Scientist: How does a binder cover exposed hydrophobic side chains while accommodating the charged and polar groups around them? That is the problem on this tetratricopeptide repeat protein from Haemophilus.

The target is: SFQSTAWADTLEQQFQQGLTAYEQSDYQTAFKLWLPVAEQGYAEAKFNLSVMYAKGQGVKQDDVEAVKWYRKAAEQGVANAQVILGFSYLLGKGVQVNKSLAKEWFGKACD

The starting minibinder, 79 residues long, is: MKIDLEEFRKKLKEIKKESEKIDEDDEEELDKFFDEVDDVIIDLSHPAGIIKNRGGDSKKTIEMSEIIDELLPIVKKLL

Here is the predicted structure of the unmutated complex.
Amino acid sequence: SFQSTAWADTLEQQFQQGLTAYEQSDYQTAFKLWLPVAEQGYAEAKFNLSVMYAKGQGVKQDDVEAVKWYRKAAEQGVANAQVILGFSYLLGKGVQVNKSLAKEWFGKACD
Amino acid sequence: MKIDLEEFRKKLKEIKKESEKIDEDDEEELDKFFDEVDDVIIDLSHPAGIIKNRGGDSKKTIEMSEIIDELLPIVKKLL
């Protein structure tokens, strides 16, 4: 309804504010803006958080946290996350090495 | 920080050439190669990079489908 649509527009606006902050290298602000957006289901915000953890942008670098967020985005069909999650399993970054899961995620990214 | 599309395509060509010279029996060399590919994809899989999940400005962006079509066959062959 109208309330749900207004809520969705607000999520999009907050996501865009995070992008503006990120492009200015204000990583702390970008992370603070994207975290609640991601927790509310916004797939691209989940992916952006995962990249920030992987690179240590605005947060301490942490491959385990990065994989947790990559997986959440990958489960929503974000191809970038699916590919990177595949590499995470291939290389043992934040998860135990598992070549079969790596191949599965690479395959899903191709779908 | 923004990444030049020409610089990305140059890196892609370098990755392809590197893949042809890898000793597939050298697990450490393979791991380093896969780690390099992963790092490139992460660097470009933005918000700071030029890769879009789907769609975008064709002159200013790289679509993930292009990455998948160009890099994953190489990775799968070496697996």

Colleague: Every structure and outcome here is computed, with binding judged from modelled interfaces rather than measured. The binder meets the target mainly through its second and third helices, and each trial edits the best design so far.

Scientist: What does S65Q+L79I do? Binder Ser65, in helix 3, has no lasting contact, while the terminal Leu79 rests against target Leu90, Lys103 and Phe106.

Colleague: It is predicted to bind more tightly, so both edits carry forward. Ile79 keeps the same partners and Gln65 finds no stable one, so the contacts don't explain the gain.

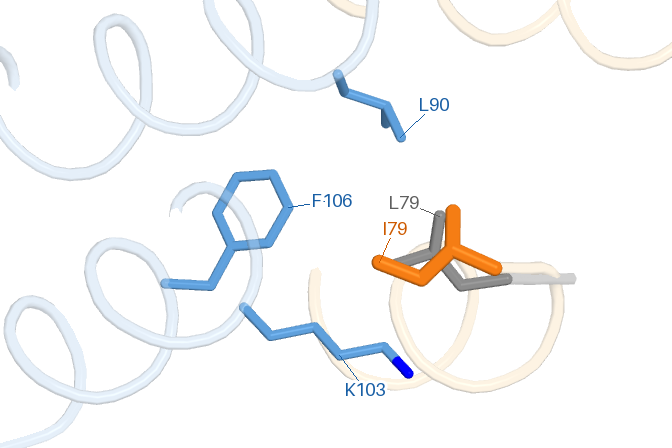
L79I beside target Leu90, Lys103 and Phe106, with the old side chain gray, the new orange and target residues blue. Here and below, any dashes link polar atoms that lie close in one sampled model; the description keeps to bonds found in a majority of the models.

Scientist: And D38W+V75Y? In helix 2, Asp38 touches target Phe87 and Leu91 and forms a salt bridge with Lys93. In helix 3, Val75 meets target Phe87 and Phe106.

Colleague: That comes out far behind in the prediction. Trp38 adds target Ile84 and Ser88 but loses the bridge, Tyr75 leaves target Phe106, and the binder shifts. Two large rings may be too much here.

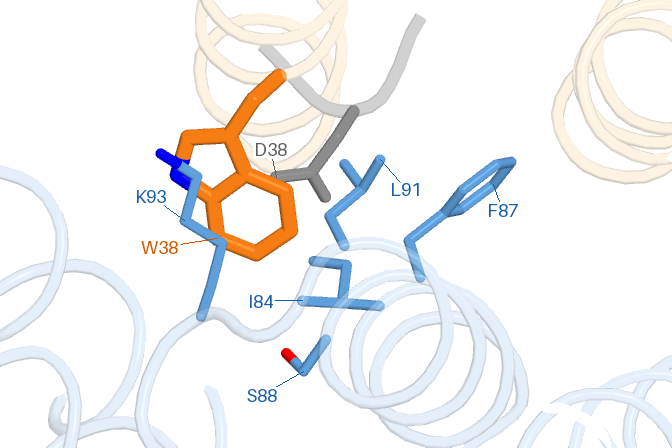
D38W among target Ile84, Phe87, Ser88, Leu91 and Lys93.

Scientist: What about D38Y+I41V? It replaces the same aspartate along with Ile41, which reaches from helix 2 to target Val83, Ile84 and Phe87.

Colleague: The two designs are about level by the score, so neither edit is kept. Tyr38 retains its neighbours without the charge, and Val41 falls short of target Phe87. New contacts with target Tyr22, Glu44 and Asn48 may offset lost salt bridges.

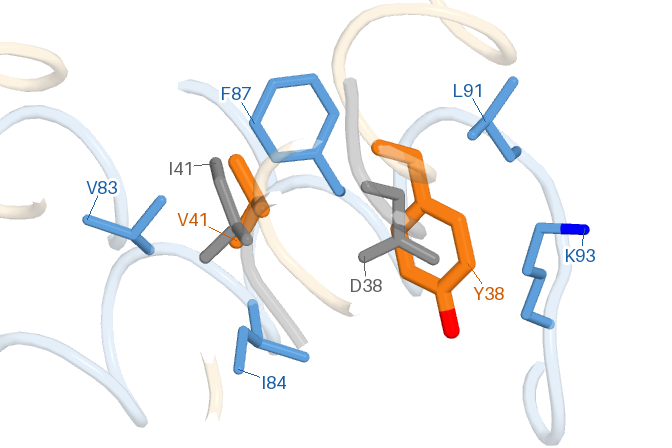
D38Y+I41V with target Val83, Ile84, Phe87, Leu91 and Lys93.

Scientist: K59S+L72D edits helix 3, where Lys59 has no regular partner and Leu72 lies against target Val83 and Phe106. What happens?

Colleague: It is expected to be a much weaker binder. The pose moves, Asp72 meets target Cys110 instead, and binder Val75 loses target Phe87. Placing a carboxylate on a hydrophobic patch is the likely cost.

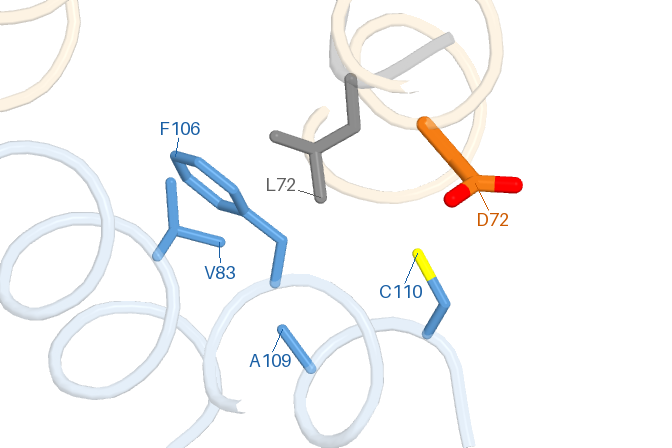
L72D near target Val83, Phe106, Ala109 and Cys110.

Scientist: How does A48S+I68V fare? Ala48 in helix 2 only grazes target Leu19, and Ile68 in helix 3 touches target Ala109 and Cys110.

Colleague: Predicted binding is essentially unchanged, and the best design so far stands. Ser48 reaches target Glu23, while Val68 keeps both partners. These small edits seem to be tolerated together.

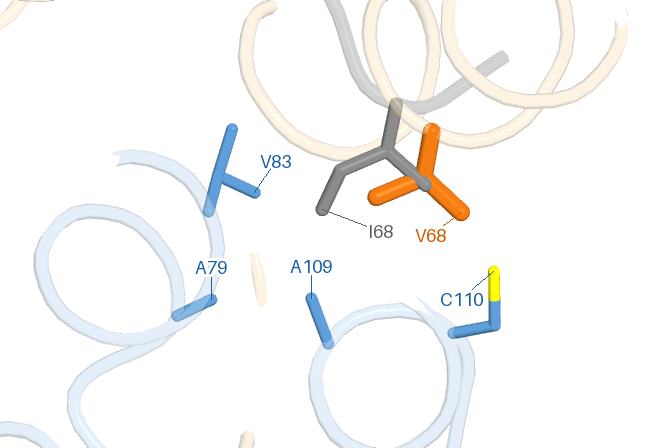
I68V with target Ala79, Val83, Ala109 and Cys110.

Scientist: Take F34S+P47Q, both in helix 2. Phe34 covers target Leu90 and Leu91, and Pro47 sits against target Tyr22, Trp34 and Asn48.

Colleague: The pair is inferior by the score. Ser34 touches target Phe87 instead, Gln47 holds no lasting contact, and the binder repositions. Giving up nonpolar packing at two separate spots probably loosens the helix's hold.

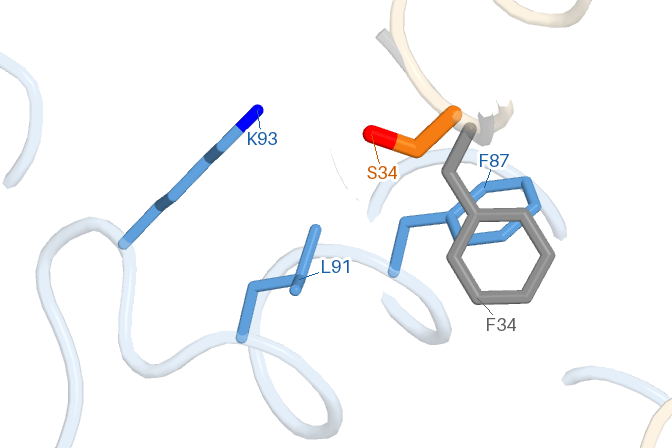
F34S near target Phe87, Leu91 and Lys93, with the old binder overlaid on the new pose.

Scientist: What of I41D+I79Q? Binder Ile41 contacts target Val83, Ile84 and Phe87, and binder Ile79 contacts target Leu90, Lys103 and Phe106.

Colleague: It is predicted to bind far more weakly. No reliable pose emerges, so new contacts can't be assigned. Presumably these largely hydrophobic patches cannot repay polar side chains for shedding their water.

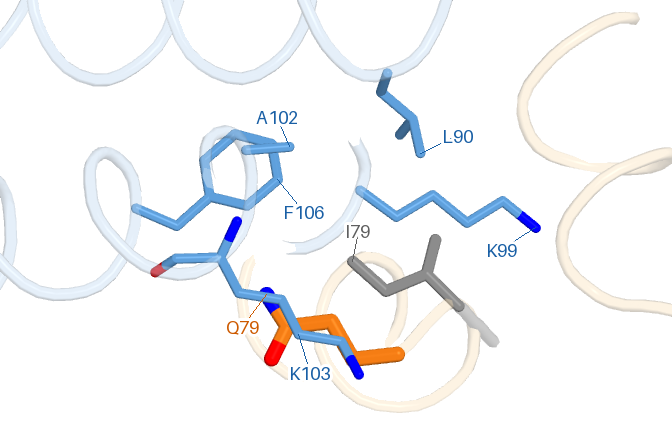
I79Q near target Leu90, Lys103 and Phe106, with the variant overlaid on the earlier design's pose.

Scientist: And S45A+H46D, in helix 2? Ser45 touches target Phe47, while His46 has no consistent contact in this design.

Colleague: It roughly ties in the prediction and isn't retained. Asp46 hydrogen-bonds to target Tyr22 and pairs with Lys55, but binder Asp43 loses that lysine. One salt bridge may simply replace another.

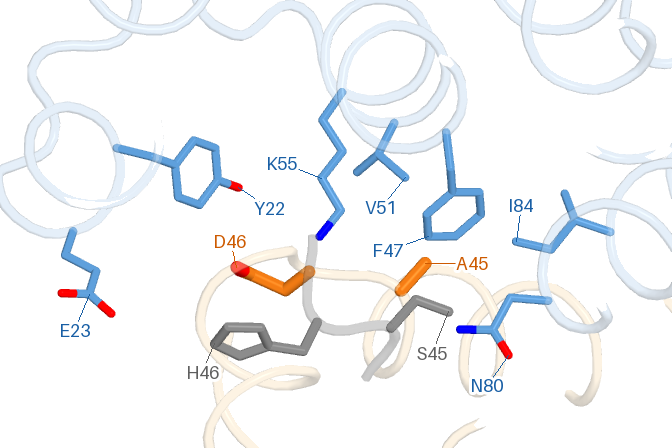
S45A+H46D with target residues including Tyr22, Phe47 and Lys55.

Scientist: Consider F34V+I41R+L72M. Binder Phe34 meets target Leu90 and Leu91; Ile41 meets target Val83, Ile84 and Phe87; and Leu72 meets target Val83 and Phe106.

Colleague: That is far inferior by the score. In a shifted pose, Val34 only brushes target Leu91, Met72 has no stable partner, and Arg41 approaches target Lys93. Lost packing and repulsion between positive charges could both contribute.

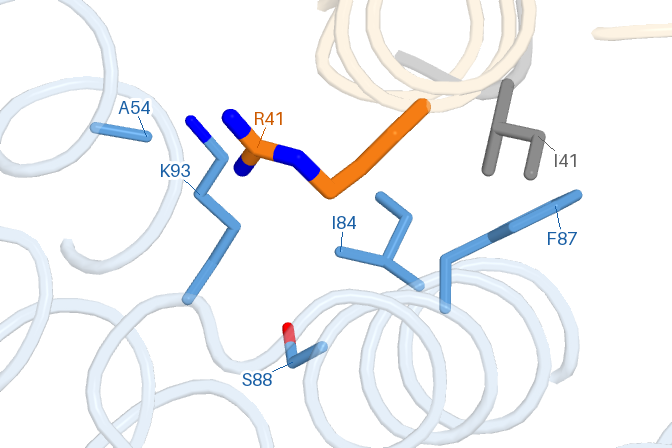
I41R near target Ile84, Phe87 and Lys93, with the old binder superimposed on the new pose.

Scientist: What does F34Y+I41L do, starting from those same contacts for Phe34 and Ile41?

Colleague: It comes out far behind in the prediction. Tyr34 adds target Phe87, but Leu41 loses target Val83 and Ile84, and binder Asp43 loses its salt bridge. Isoleucine's branching may matter, though the added hydroxyl could also be responsible.

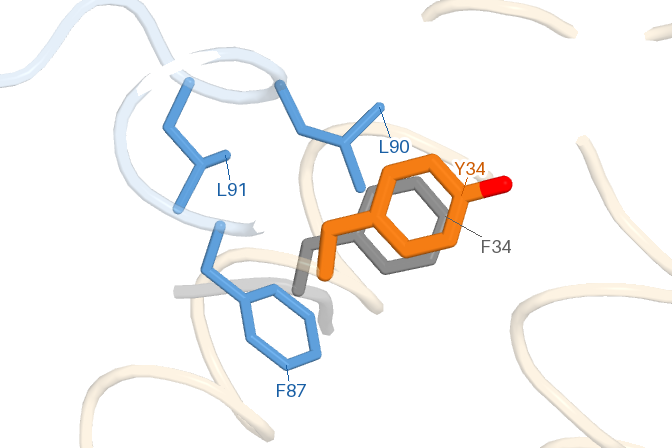
F34Y against target Phe87, Leu90 and Leu91.

Scientist: How about I41P+A48L? Binder Ile41 has its usual partners, and Ala48 just skims target Leu19.

Colleague: This is expected to be a far weaker binder. Leu48 gains target Glu44, Phe47 and Asn48, but Pro41 keeps only target Phe87 and the pose changes. Proline lacks a backbone hydrogen-bond donor and plausibly distorts helix 2.

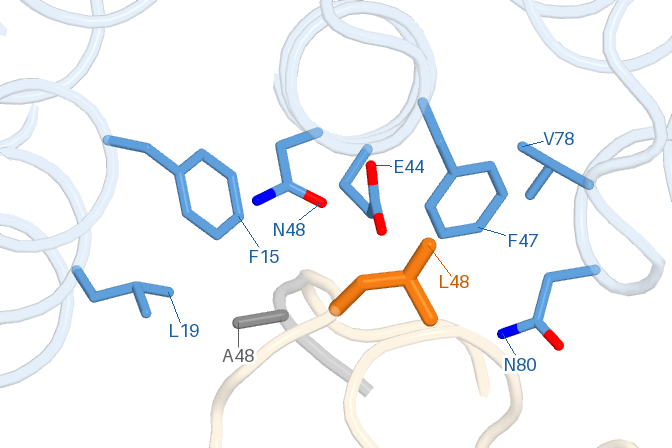
A48L with target residues including Leu19, Glu44, Phe47 and Asn48.

Scientist: What follows from D38N+G49H+N53S? Binder Asp38 still touches target Phe87 and Leu91 and pairs with Lys93. Further along helix 2, Gly49 and Asn53 have no persistent contacts.

Colleague: It is superior by the score and becomes the best design so far. His49 lies against target Glu44 and Phe47 and hydrogen-bonds to the Glu44 backbone. Ser53 meets target Phe15 and Leu19, with a backbone hydrogen bond to Gln16. Asn38 retains only target Phe87. The wider footprint probably outweighs the lost salt bridges, although no edit is tested alone.

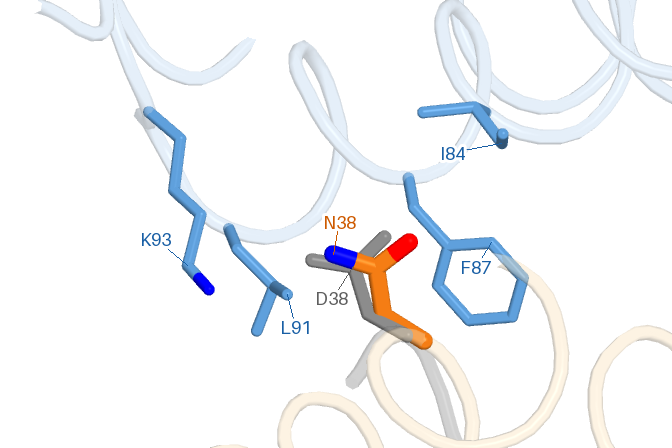
D38N beside target Ile84, Phe87, Leu91 and Lys93.

Scientist: And E24L+H46F? Glu24, in a binder loop, has no regular partner. Binder His46 now touches target Tyr22, Phe47, Asn48 and Val51, hydrogen-bonding to Tyr22 and Asn48.

Colleague: It is predicted to bind more tightly, and both edits stay. Phe46 keeps those neighbours without the hydrogen bonds, while Leu24 stays unengaged. Binder Met1 reaches target Tyr22, and binder His49 bonds to target Asn48. A nonpolar ring may be easier to bury here, though an indirect effect of Leu24 remains possible.

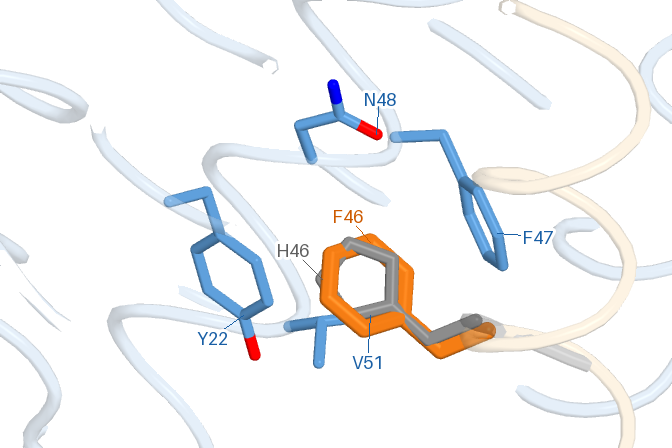
H46F among target Tyr22, Phe47, Asn48 and Val51.

Scientist: F46V+R54H+Q65S replaces that ring. It also changes Arg54 in helix 2, which touches target Leu19, hydrogen-bonds to Gln16 and Thr20 and pairs with Glu23, and binder Gln65, which grazes target Asn80. What is the result?

Colleague: It is predicted to bind more weakly. Val46 loses target Phe47, His54 has only a hydrogen bond to target Glu23, and Ser65 has no lasting contact. The shorter side chains probably lack the reach, and histidine largely lacks arginine's charge.

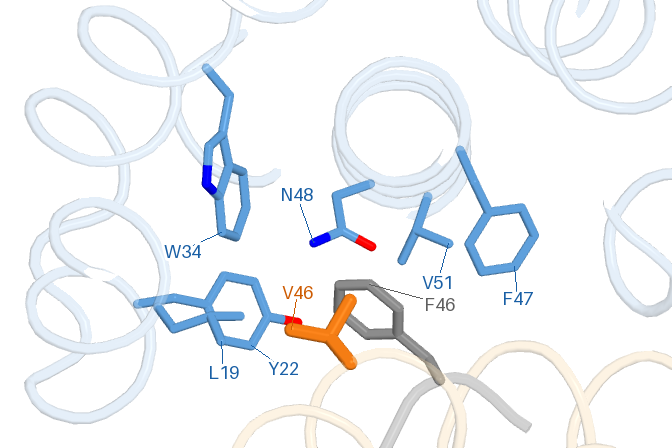
F46V with target residues including Tyr22, Phe47, Asn48 and Val51.

Scientist: What about S45A+I50F? In helix 2, Ser45 now meets target Asn80, and Ile50 meets target Leu19 and Glu23.

Colleague: It comes out ahead in the prediction, so both carry forward. Ala45 keeps its partner, Phe50 adds target Tyr22, and binder His49 trades its bond to target Asn48 for bonds to Glu44 and Asn80. Extra aromatic packing may help, as may the rearranged hydrogen bonds.

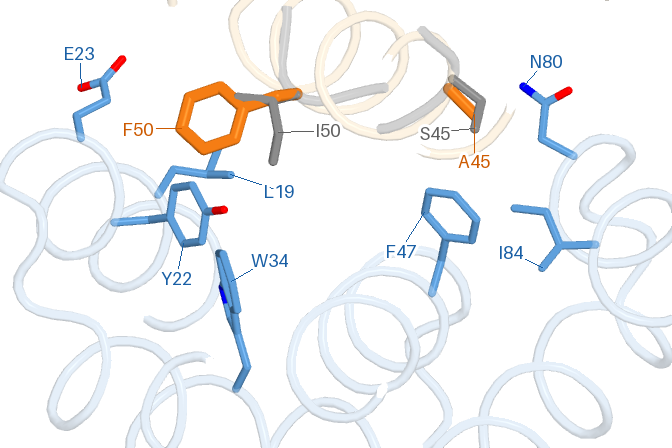
S45A+I50F with target residues including Leu19, Tyr22, Glu23 and Asn80.

Scientist: And I41L+A45F+F50L? Binder Ile41 now touches target Val83 and Phe87, Ala45 touches target Asn80, and Phe50 covers target Leu19, Tyr22 and Glu23.

Colleague: It is far inferior by the score. Leu41 again loses target Val83, Phe45 spreads onto target Val83 and Ile84, and Leu50 loses target Glu23. Binder His49 gives up its newly gained bonds. Crowding by Phe45 and a poorer fit of Leu41 are both plausible causes.

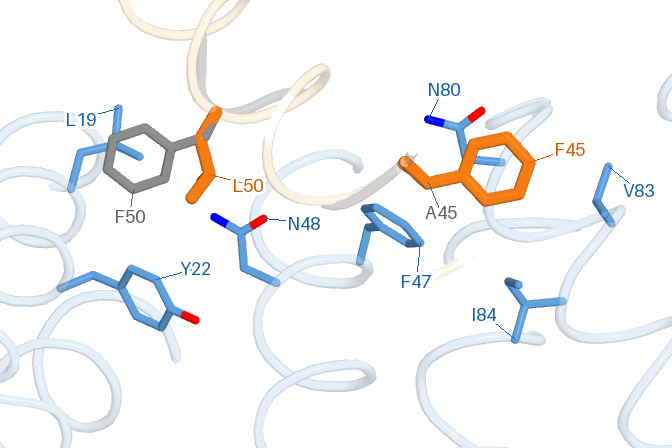
A45F+F50L with target residues including Leu19, Tyr22, Asn80, Val83 and Ile84.

Scientist: Which design is best overall?

Colleague: The one carrying E24L+D38N+S45A+H46F+G49H+I50F+N53S+S65Q+L79I. It is expected to be a much stronger binder than the start, and its interface is modelled with confidence.

Its sequence is: MKIDLEEFRKKLKEIKKESEKIDLDDEEELDKFFDEVNDVIIDLAFPAHFIKSRGGDSKKTIEMQEIIDELLPIVKKLI

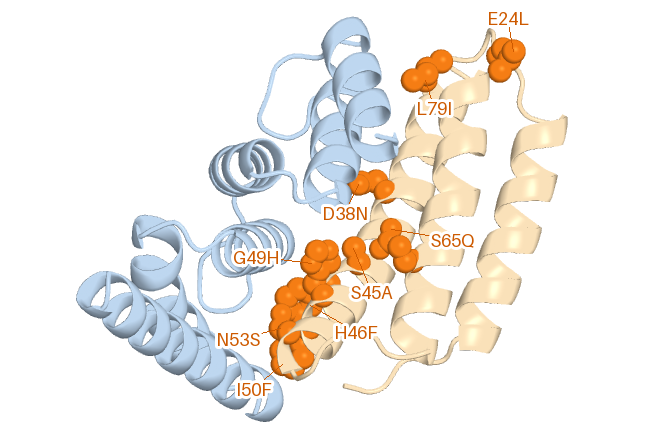
The final complex, with the target pale blue, the binder pale orange and side chains that differ from the start as orange spheres.

Scientist: So what does this target want from a binder?

Colleague: The predictions favor hydrophobic side chains over target Val83, Phe87, Leu90, Leu91 and Phe106, supplied by binder Phe34, Ile41, Leu72, Val75 and Ile79. Around target Tyr22, they favor aromatic rings at binder positions 46 and 50. Polar groups extend the interface: His49 bonds to target Glu44 and Asn80, Ser53 sits by target Gln16, and the long, positive Arg54 pairs with target Glu23. Binder Asp35 and Asp43 pair with target Lys93 and Lys55, while the charge at binder position 38 appears dispensable.

Because the edits come in groups, these individual roles are inferences. Still, the predictions favor keeping binder position 45 small, and avoiding charges at 41 and 72, shorter side chains at 46 and 54 together, and bulky rings at both 38 and 75. At position 41 they favor branching next to the backbone: the valine variant holds level, whereas every variant with leucine, proline or a charge there falls far behind.